# Shaping a minibinder against NADH-quinone oxidoreductase subunit C

Let's begin with a methionine. It sits in a helix near the start of our target's chain, a greasy, flexible side chain with an aspartate just before it and a lysine one turn later. The target is NADH-quinone oxidoreductase subunit C from Candidatus Micrarchaeota, or possibly one domain of it, and our binder is a 77-residue miniprotein.

Here is the target: MEAPAKPEVIRDMAEKLKDTHRLMAISGIDEGGSITLCYHFWSISSNEIMNLRVKLGKSNIRTISDIIPNALYYEREIHDLLGVEFGGAKLHPLLVPKGYKKYPLRKALEGKKLSP

And here is the starting design: GRVHQEPLDEREVTLEEARRLAIERMRRRPGWRILKVDAFTARDESGEPKYVVTMITAERDGRRETFLHFFDLRPEQ

The two are predicted to dock like this:
């Protein structure tokens, strides 16, 4: 039975892995009082997956998106799905009201193109 | 490859001690041949070095797996 790592180690793990692994996904599960995250790293040289499990005591953890930029997309998904706060992340809503951005943007472009 | 994560060993260690202890623990696992050992410090949320992490890549029956061991870092003297 595997023991999850403390959330405090995540940034130094990311620094250690950033040049040798690619972050493929972050998944999470609510285990009845705490959330466990799993960072799925792919070793570039060995073509192997490294699954790092981290148990959150509170629903927060430091971001690693400043170390591994594509982590931001996975962190946003976890935030939206499970309510985990990623400290230091530059988060903006993934959910944009449908219709408003599309239609205003298309009307603005069409106004410039078609407008008198 | 599978990753094996061991519980935090609250023993306070230096990097060299963590490497030795992690290697000793790998020797207790029959059939694993150690290929690589890395050790590094990890900081808490305040930025203070607090833990040591070891990463051991080992092979058994043609499969490579990673073993993680965690320790408390011995305060600097």
């Amino acid at each position: 039975m595997e023991a999850p790592a403390k959330p405090e180690v995540i940034r130094d793990m990311a620094e250690k892995l950033k040049d040798t692994h690619r972050l493929m996904a972050i998944s999470g599960i609510d285990e009845g009082g705490s959330i466990t995250l799993c960072y799925h790293f792919w070793s570039i040289s060995s073509n192997e997956i490294m699954n790092l499990r981290v148990k959150l005591g509170k629903s927060n953890i430091r971001t690693i998106s400043d170390i591994i930029p594509n982590a931001l997309y996975y962190e946003r998904e976890i935030h939206d799905l499970l309510g985990v706060e990623f400290g230091g992340a530059k988060l903006h809503p993934l959910l944009v009201p449908k219709g408003y951005k599309k239609y205003p943007l298309r009307k603005a472009l069409e106004g410039k193109k078609l407008s008198p | 490859g599978r990753v094996h994560q061991e519980p935090l060993d609250e023993r306070e260690v230096t990097l060299e001690e963590a490497r030795r202890l992690a290697i000793e623990r790998m020797r207790r696992r029959p059939g694993w041949r150690i290929l690589k050992v890395d050790a590094f410090t990890a900081r808490d949320e305040s930025g203070e070095p607090k833990y040591v992490v070891t990463m051991i890549t080992a092979e058994r029956d043609g499969r490579r797996e990673t073993f993680l061991h965690f320790f408390d870092l011995r305060p600097e003297q």

Every structure and every change in binding you will see comes from computation, and none from a laboratory measurement.

That methionine is the target's Met13. Its helix also carries Glu8, Val9, Asp12 and Lys16, with a loose N-terminal tail ahead of it and a strand nearby that includes Glu48 through Leu52. The binder meets this surface with three strands and several loops. Each variant is built on the best design so far and compared with it.

## The first strand and the loop beyond it

We start with three substitutions in the binder's first strand: Asp38 to Glu, Phe40 to Leu and Arg43 to Leu. Asp38 forms a salt bridge with the target's Lys16, and Phe40 lies against Asp12, Met13 and Lys16. Arg43 holds the target's Asp12 through a salt bridge and a hydrogen bond from its own backbone.

With these substitutions, predicted binding weakens sharply, and the binder has no reliable placement. Losing an aromatic ring and a charge pair together could be the cause, but we cannot divide the blame.

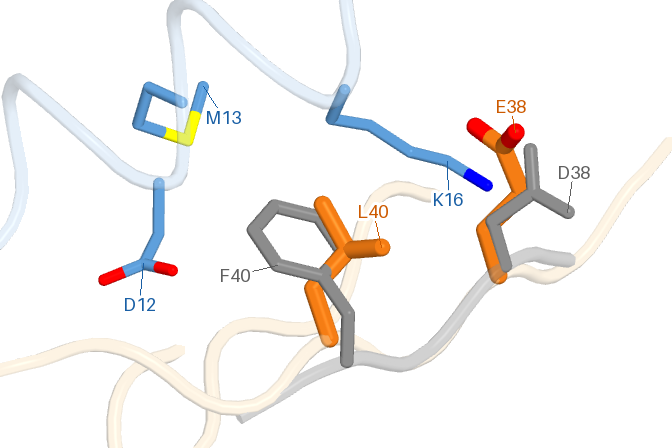
Phe40 to Leu and Asp38 to Glu, laid onto the earlier pose near the target's Asp12, Met13 and Lys16, with old side chains gray, new ones orange and target residues blue. Only one of the repeated predictions is pictured each time, with dashes for its possible hydrogen bonds; the text follows the consensus of the predictions, so the two can differ.

Now take Arg2 to Asn, His4 to Arg and Arg43 to Phe. The binder's Arg2 and His4 are loop residues that only graze the target's Ile49 and Glu2, respectively, while Arg43 grips Asp12.

This variant is predicted to bind far more weakly than the starting design, and again the pose is uncertain. Phenylalanine cannot pair with a carboxylate, so I suspect position 43, though it has not changed alone.

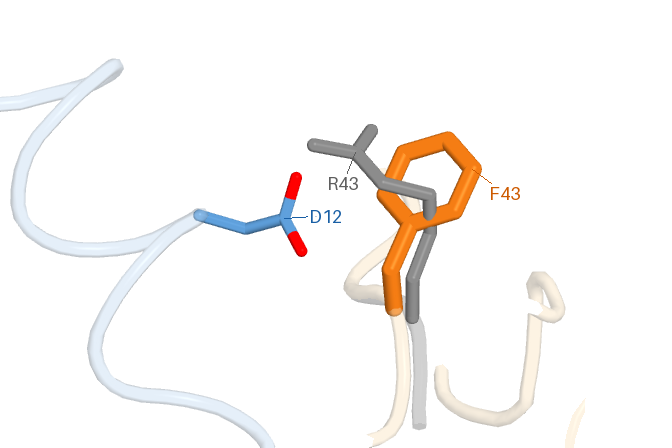
Arg43 to Phe, laid onto the earlier pose beside the target's Asp12.

Just past that strand, we change Glu45 to Tyr. This loop glutamate makes only faint contact with the target's Glu8 and Arg62.

For this binder, the substitution is predicted to help binding, and we carry it forward. Tyrosine rests against both Glu8 and Arg62. The pose shifts, bringing the binder's Val53 onto Met13 and its Leu68 and Phe70 onto Leu52, while its Val3 and Gln5 give up contacts. A broad ring probably suits the long side chains here, and it also removes a negative charge near Glu8.

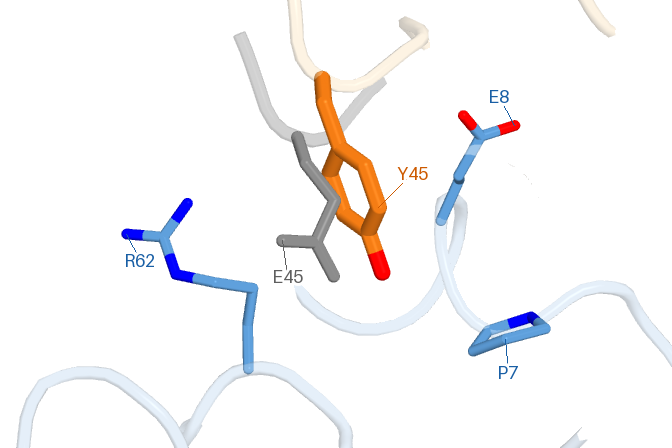
Glu45 to Tyr, with the target's Pro7, Glu8 and Arg62.

Back in the first strand, we try Phe40 to Met. In the current pose, the ring lies on the target's Met13 and Lys16.

The variant is expected to lose much of its affinity, and no dependable complex emerges. Methionine is hydrophobic too, but in this setting its flexible chain may not give the support a rigid ring does.

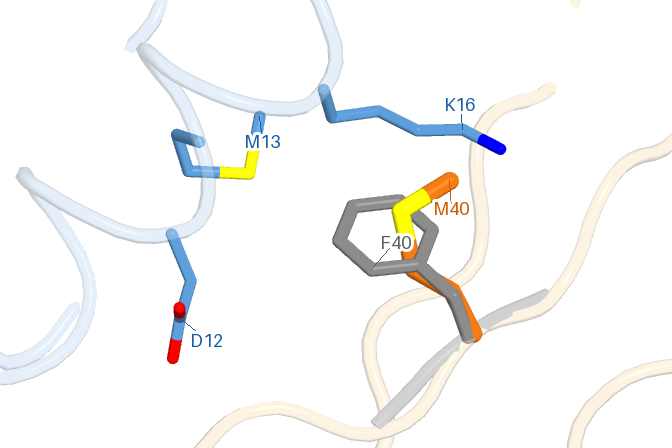
Phe40 to Met, laid onto the earlier pose near the target's Asp12, Met13 and Lys16.

Next comes Tyr45 to Leu, replacing the ring that sits against the target's Glu8 and Arg62.

With leucine there, modelled binding weakens greatly. Leucine still touches both residues, but the pose moves. The binder's N-terminal loop picks up contacts, while its Tyr51 loses a hydrogen bond to Glu8 and its contact with Val9. I infer that hydrophobicity alone is insufficient at position 45, and that tyrosine's shape or hydroxyl helps seat the binder.

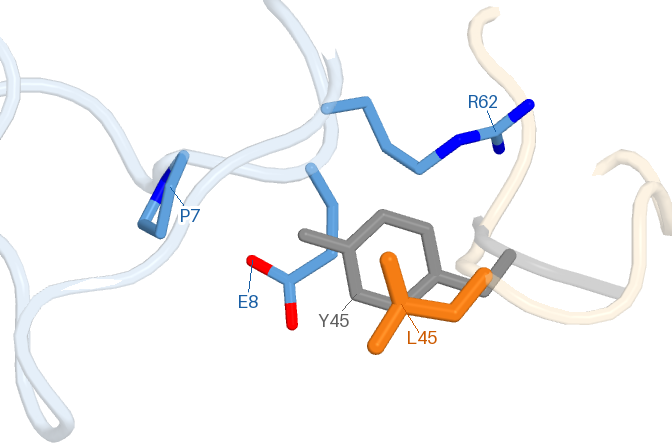
Tyr45 to Leu, with the target's Pro7, Glu8 and Arg62.

## Around the target's tail and strand

Here we combine Arg29 to Met with Phe70 to Met. The binder's Arg29, in a loop, just brushes the target's Glu2. Phe70, in the third strand, sits against Ala5 and Leu52.

This variant is predicted to show much weaker binding than the best design so far. Met29 finds no lasting partner, and Met70 turns to the target's Lys6. As the pose shifts, the binder's Leu68 leaves Leu52 and its Thr66 leaves Met50. Losing the ring may loosen the third strand, although position 29 could contribute.

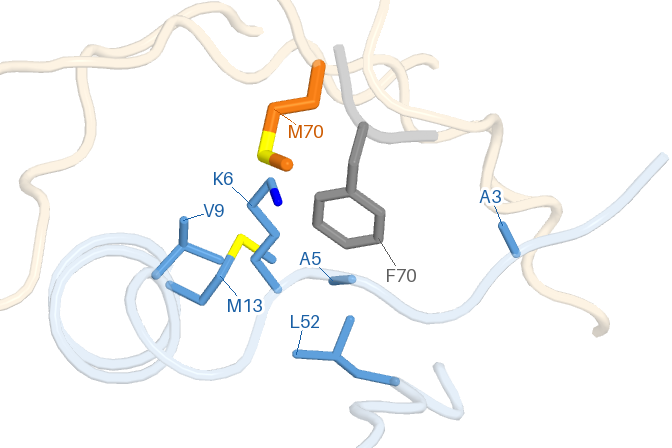
Phe70 to Met, with the target's Ala3, Ala5, Lys6, Val9, Met13 and Leu52.

The next variant has Arg2 to Glu, Gln5 to Trp and Arg64 to Val. The binder's Arg2 and Gln5 currently have no persistent contacts. Arg64, in the third strand, lies along the target's Glu48 and makes a backbone-to-backbone hydrogen bond with Ile49.

For this binder, the combination is predicted to hinder binding. Trp5 reaches the target's Glu2, Ala3 and Leu52 and hydrogen-bonds to the Ala3 backbone. But the new glutamate sits near the target's like-charged Glu2, Val64 touches Ser46 in place of the old partners, and the binder's Leu68 comes away from Met13, Met50 and Leu52. The added contacts apparently cannot repay those costs.

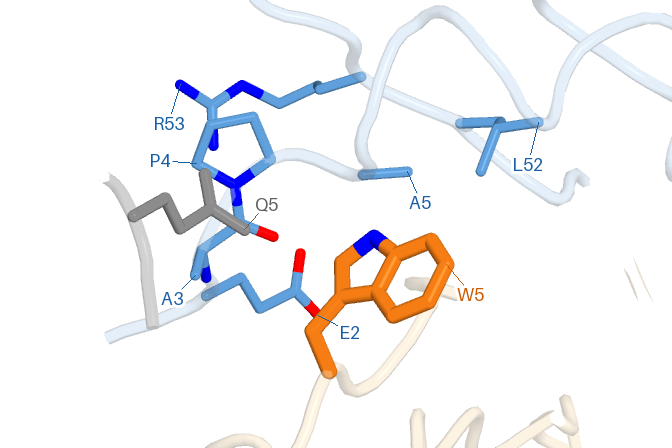
Gln5 to Trp, with the old binder laid onto the new pose near the target's Glu2, Ala3, Pro4, Ala5, Leu52 and Arg53.

## Hydrophobic contacts across the sheet

Let's look at Phe40 to Leu on its own. The binder's phenylalanine still covers the target's Met13 and Lys16.

The variant is computed to lose a great deal of affinity, with no trustworthy pose to inspect. As with methionine, a smaller aliphatic side chain seems unable to replace the ring in this design.

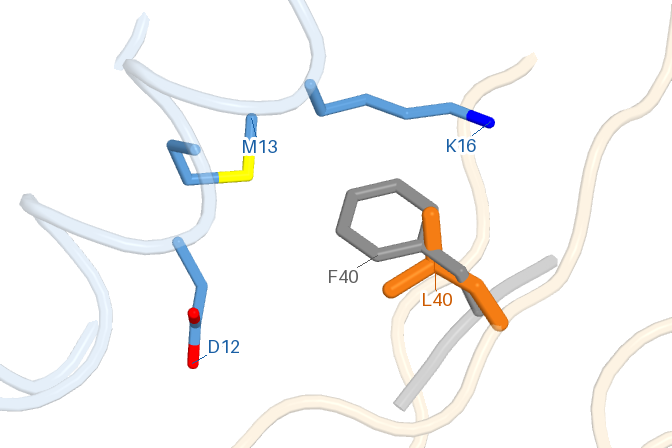
Phe40 to Leu, laid onto the earlier pose near the target's Asp12, Met13 and Lys16.

Over on the third strand, Phe70 to Tyr adds a hydroxyl to the ring that contacts the target's Ala5 and Leu52.

With this substitution, predicted binding weakens. Tyr70 keeps Ala5 but loses Leu52, and in the shifted pose the binder's Val53, Thr66 and Leu68 lose contacts too. A polar tip may fit poorly on this nonpolar patch. Neither replacement for Phe70 has kept the contact with Leu52.

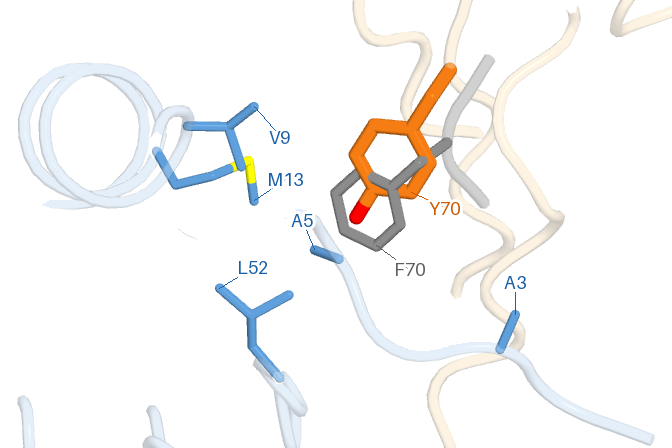
Phe70 to Tyr, with the target's Ala3, Ala5, Val9, Met13 and Leu52.

Now consider Arg2 to Glu, Gln5 to Thr and Arg64 to Ser. Of the original binder residues, only Arg64 is steadily engaged, with the target's Glu48 and the backbone of Ile49.

This variant is expected to bind far more weakly than the best design so far. Thr5 hydrogen-bonds to the target's Ala3 backbone, but the glutamate again approaches a like charge, and Ser64 hardly reaches Glu48. The binder's Leu68 and Phe70 both slip off Leu52. Arg64 may help align the strands, but both variants that shorten it also carry the glutamate, so the effects are entangled.

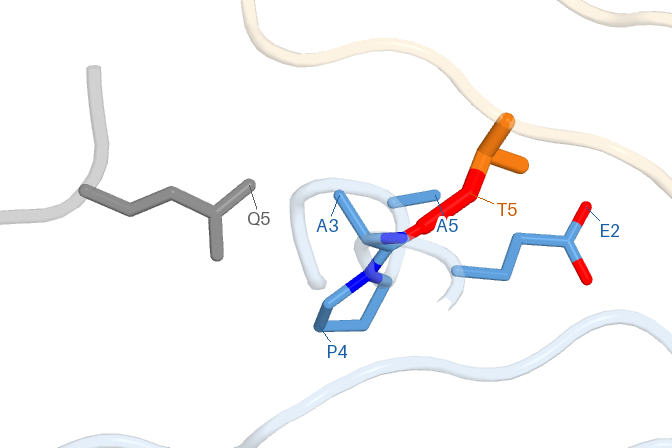
Gln5 to Thr, with the old binder laid onto the new pose near the target's Glu2, Ala3, Pro4 and Ala5.

## The face of the helix

We turn to Arg2 to Tyr, Arg29 to Val and Ala42 to Leu. The binder's Arg2 has no regular partner, and Arg29 skims the target's Glu2. Ala42, in the first strand, sets its methyl group against Val9 and Asp12.

For this binder, the set is predicted to help binding, and we keep all three. Tyr2 and Val29 make no sustained contact, while Leu42 spans the target's Val9, Asp12, Met13 and Lys16. The binder's Asp38 loses its salt bridge, and its Val53 and Leu68 lose touch with Met13. Leucine filling space along the helix is a plausible explanation, though no variant isolates it.

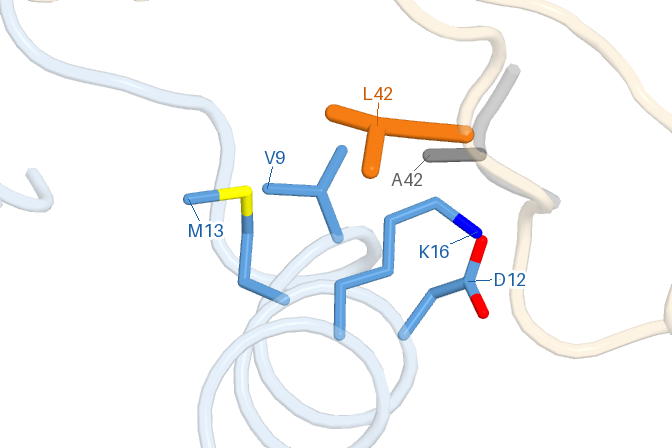
Ala42 to Leu, with the target's Val9, Asp12, Met13 and Lys16.

Beside that leucine, we try Phe40 to Trp. The phenylalanine now contacts only the target's Lys16.

The variant is expected to lose affinity heavily. Tryptophan reaches both Met13 and Lys16, but the pose shifts: the binder's Leu42 leaves Lys16, its Thr57 loses a hydrogen bond to Glu48, and its Thr66 loses its backbone pairing with Ile49. The larger ring probably pushes the binder out of alignment.

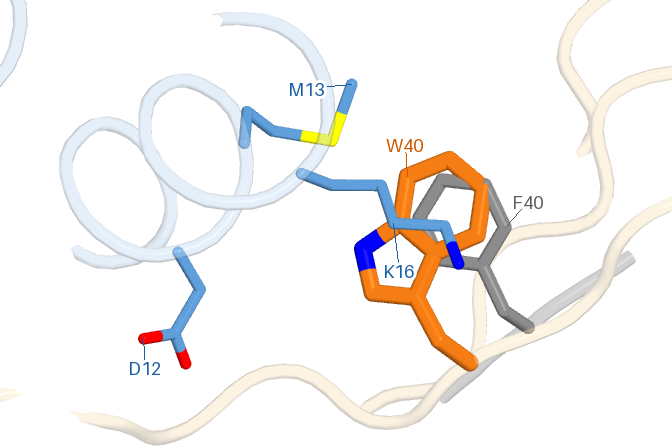
Phe40 to Trp, with the target's Asp12, Met13 and Lys16.

A little further along the binder come Arg43 to His and Asp44 to Tyr. Arg43 lies against the target's Asp12 and hydrogen-bonds to it through the backbone, while Asp44, in the loop, touches Glu8.

With this pair, modelled binding weakens drastically, and the binder's position becomes uncertain. Histidine is shorter and mostly neutral, so it may suit Asp12 less well, or the tyrosine may disturb the loop. We cannot tell which.

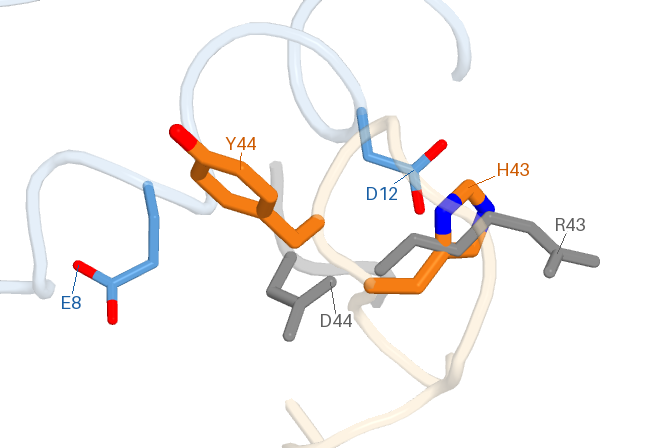
Arg43 to His and Asp44 to Tyr, laid onto the earlier pose near the target's Glu8 and Asp12.

Now we pair Phe40 to Met with His69 to Asn. The binder's Phe40 leans on the target's Lys16, while His69, in the third strand, has no stable contact.

This variant is predicted to show stronger binding than the best design so far, and both substitutions stay. Met40 still meets Lys16 and Asn69 stays clear of the target, so the contacts do not explain the gain. Remember that Met40 fared badly earlier. Perhaps Leu42, now covering Met13, makes the ring dispensable, or perhaps Asn69 acts indirectly.

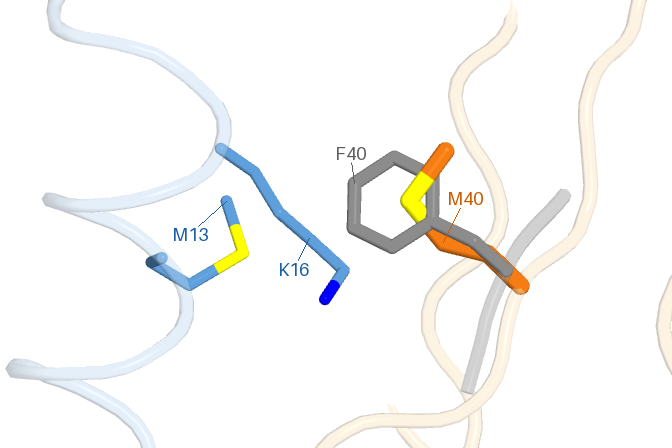
Phe40 to Met, with the target's Met13 and Lys16.

## The start of the helix and its neighbors

Take Tyr45 to His, Arg64 to Gln and Asp72 to Ala. The binder's Tyr45 now nestles among the target's Pro7, Glu8, Arg11 and Arg62, hydrogen-bonding to the backbones of Pro7 and Arg62. Arg64 engages Glu48 and Ile49, and Asp72, in the third strand, forms a salt bridge with Lys6.

For this binder, the combination is predicted to hinder binding severely. The pose shifts, and none of the new residues holds on to the target. Several separate anchors seem to go at once, so we cannot weigh them individually.

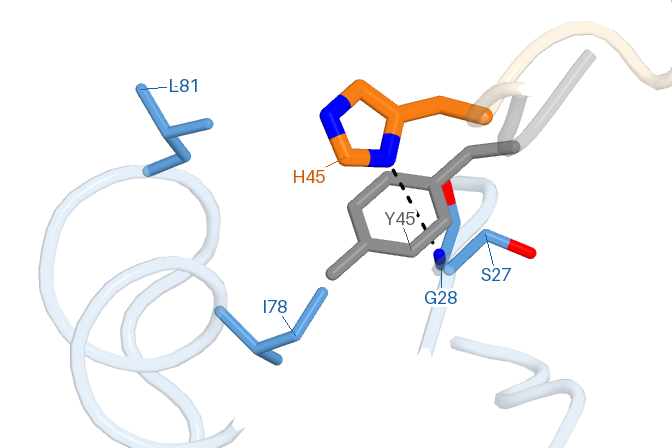
Tyr45 to His, with the old binder laid onto the new pose and the target's Ser27, Gly28, Ile78 and Leu81 drawn.

In the binder's second strand, we change Tyr51 to Ile. The tyrosine lies across the target's Lys6, Glu8 and Val9 and hydrogen-bonds to Glu8.

The variant is predicted to suffer a large loss of affinity. The binder moves, and Ile51 makes no lasting contact. Isoleucine has neither the reach nor the hydroxyl, and this partly polar spot probably rewards one or both.

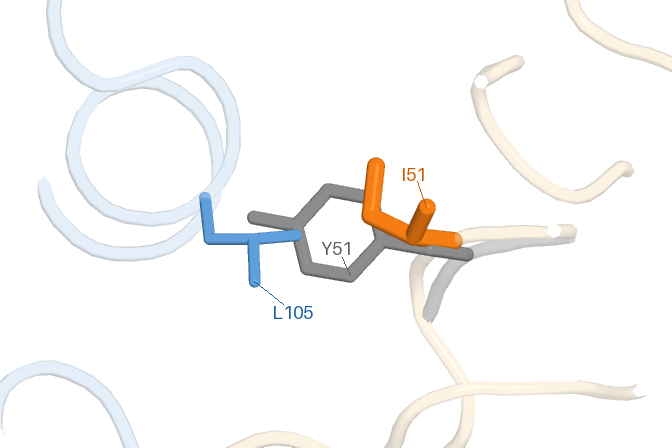
Tyr51 to Ile, with the old binder laid onto the new pose and the target's Leu105 drawn.

## What this target wants

The best design overall is the one that gained Met40 and Asn69, on top of Tyr45, Tyr2, Val29 and Leu42. Its modelled interface is confident, and its predicted binding is far stronger than that of the starting design.

Here is its sequence: GYVHQEPLDEREVTLEEARRLAIERMRRVPGWRILKVDAMTLRDYSGEPKYVVTMITAERDGRRETFLNFFDLRPEQ

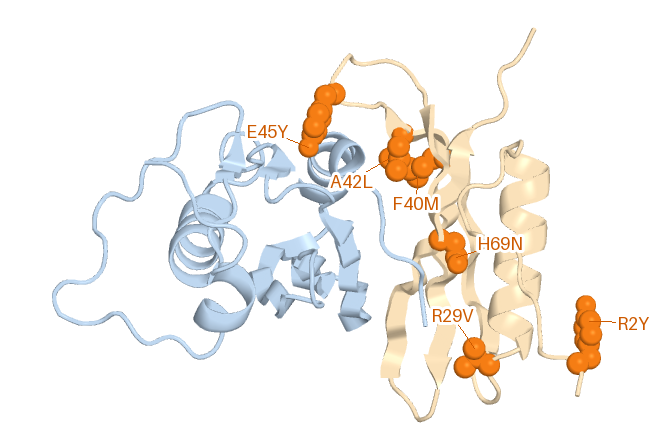
The final complex, with the target pale blue, the binder pale orange and side chains that differ from the start shown as orange spheres.

The predictions favor tyrosines at binder positions 45 and 51, around the target's Glu8, where each offers a ring and a hydrogen bond. Along the helix, they favor leucine at 42, supported by Val53 on Met13, and arginine at 43 beside Asp12, although neither 42 nor 43 was changed alone. Position 40 depends on context: phenylalanine is preferred in the earlier designs, while methionine works alongside Leu42 and Asn69.

On the binder's third strand, the favored design pairs the backbones of Arg64 and Thr66 with the target's Ile49, sets nonpolar Leu68 and Phe70 against Leu52, and places Asp72 by Lys6.

The predictions argue against aliphatic replacements for the two tyrosines, tryptophan at 40, a hydroxyl at 70 and, less certainly, an acid near the target's Glu2. Above all, they disfavor picking up contacts with the target's loose tail at the cost of the grip on its helix and strand.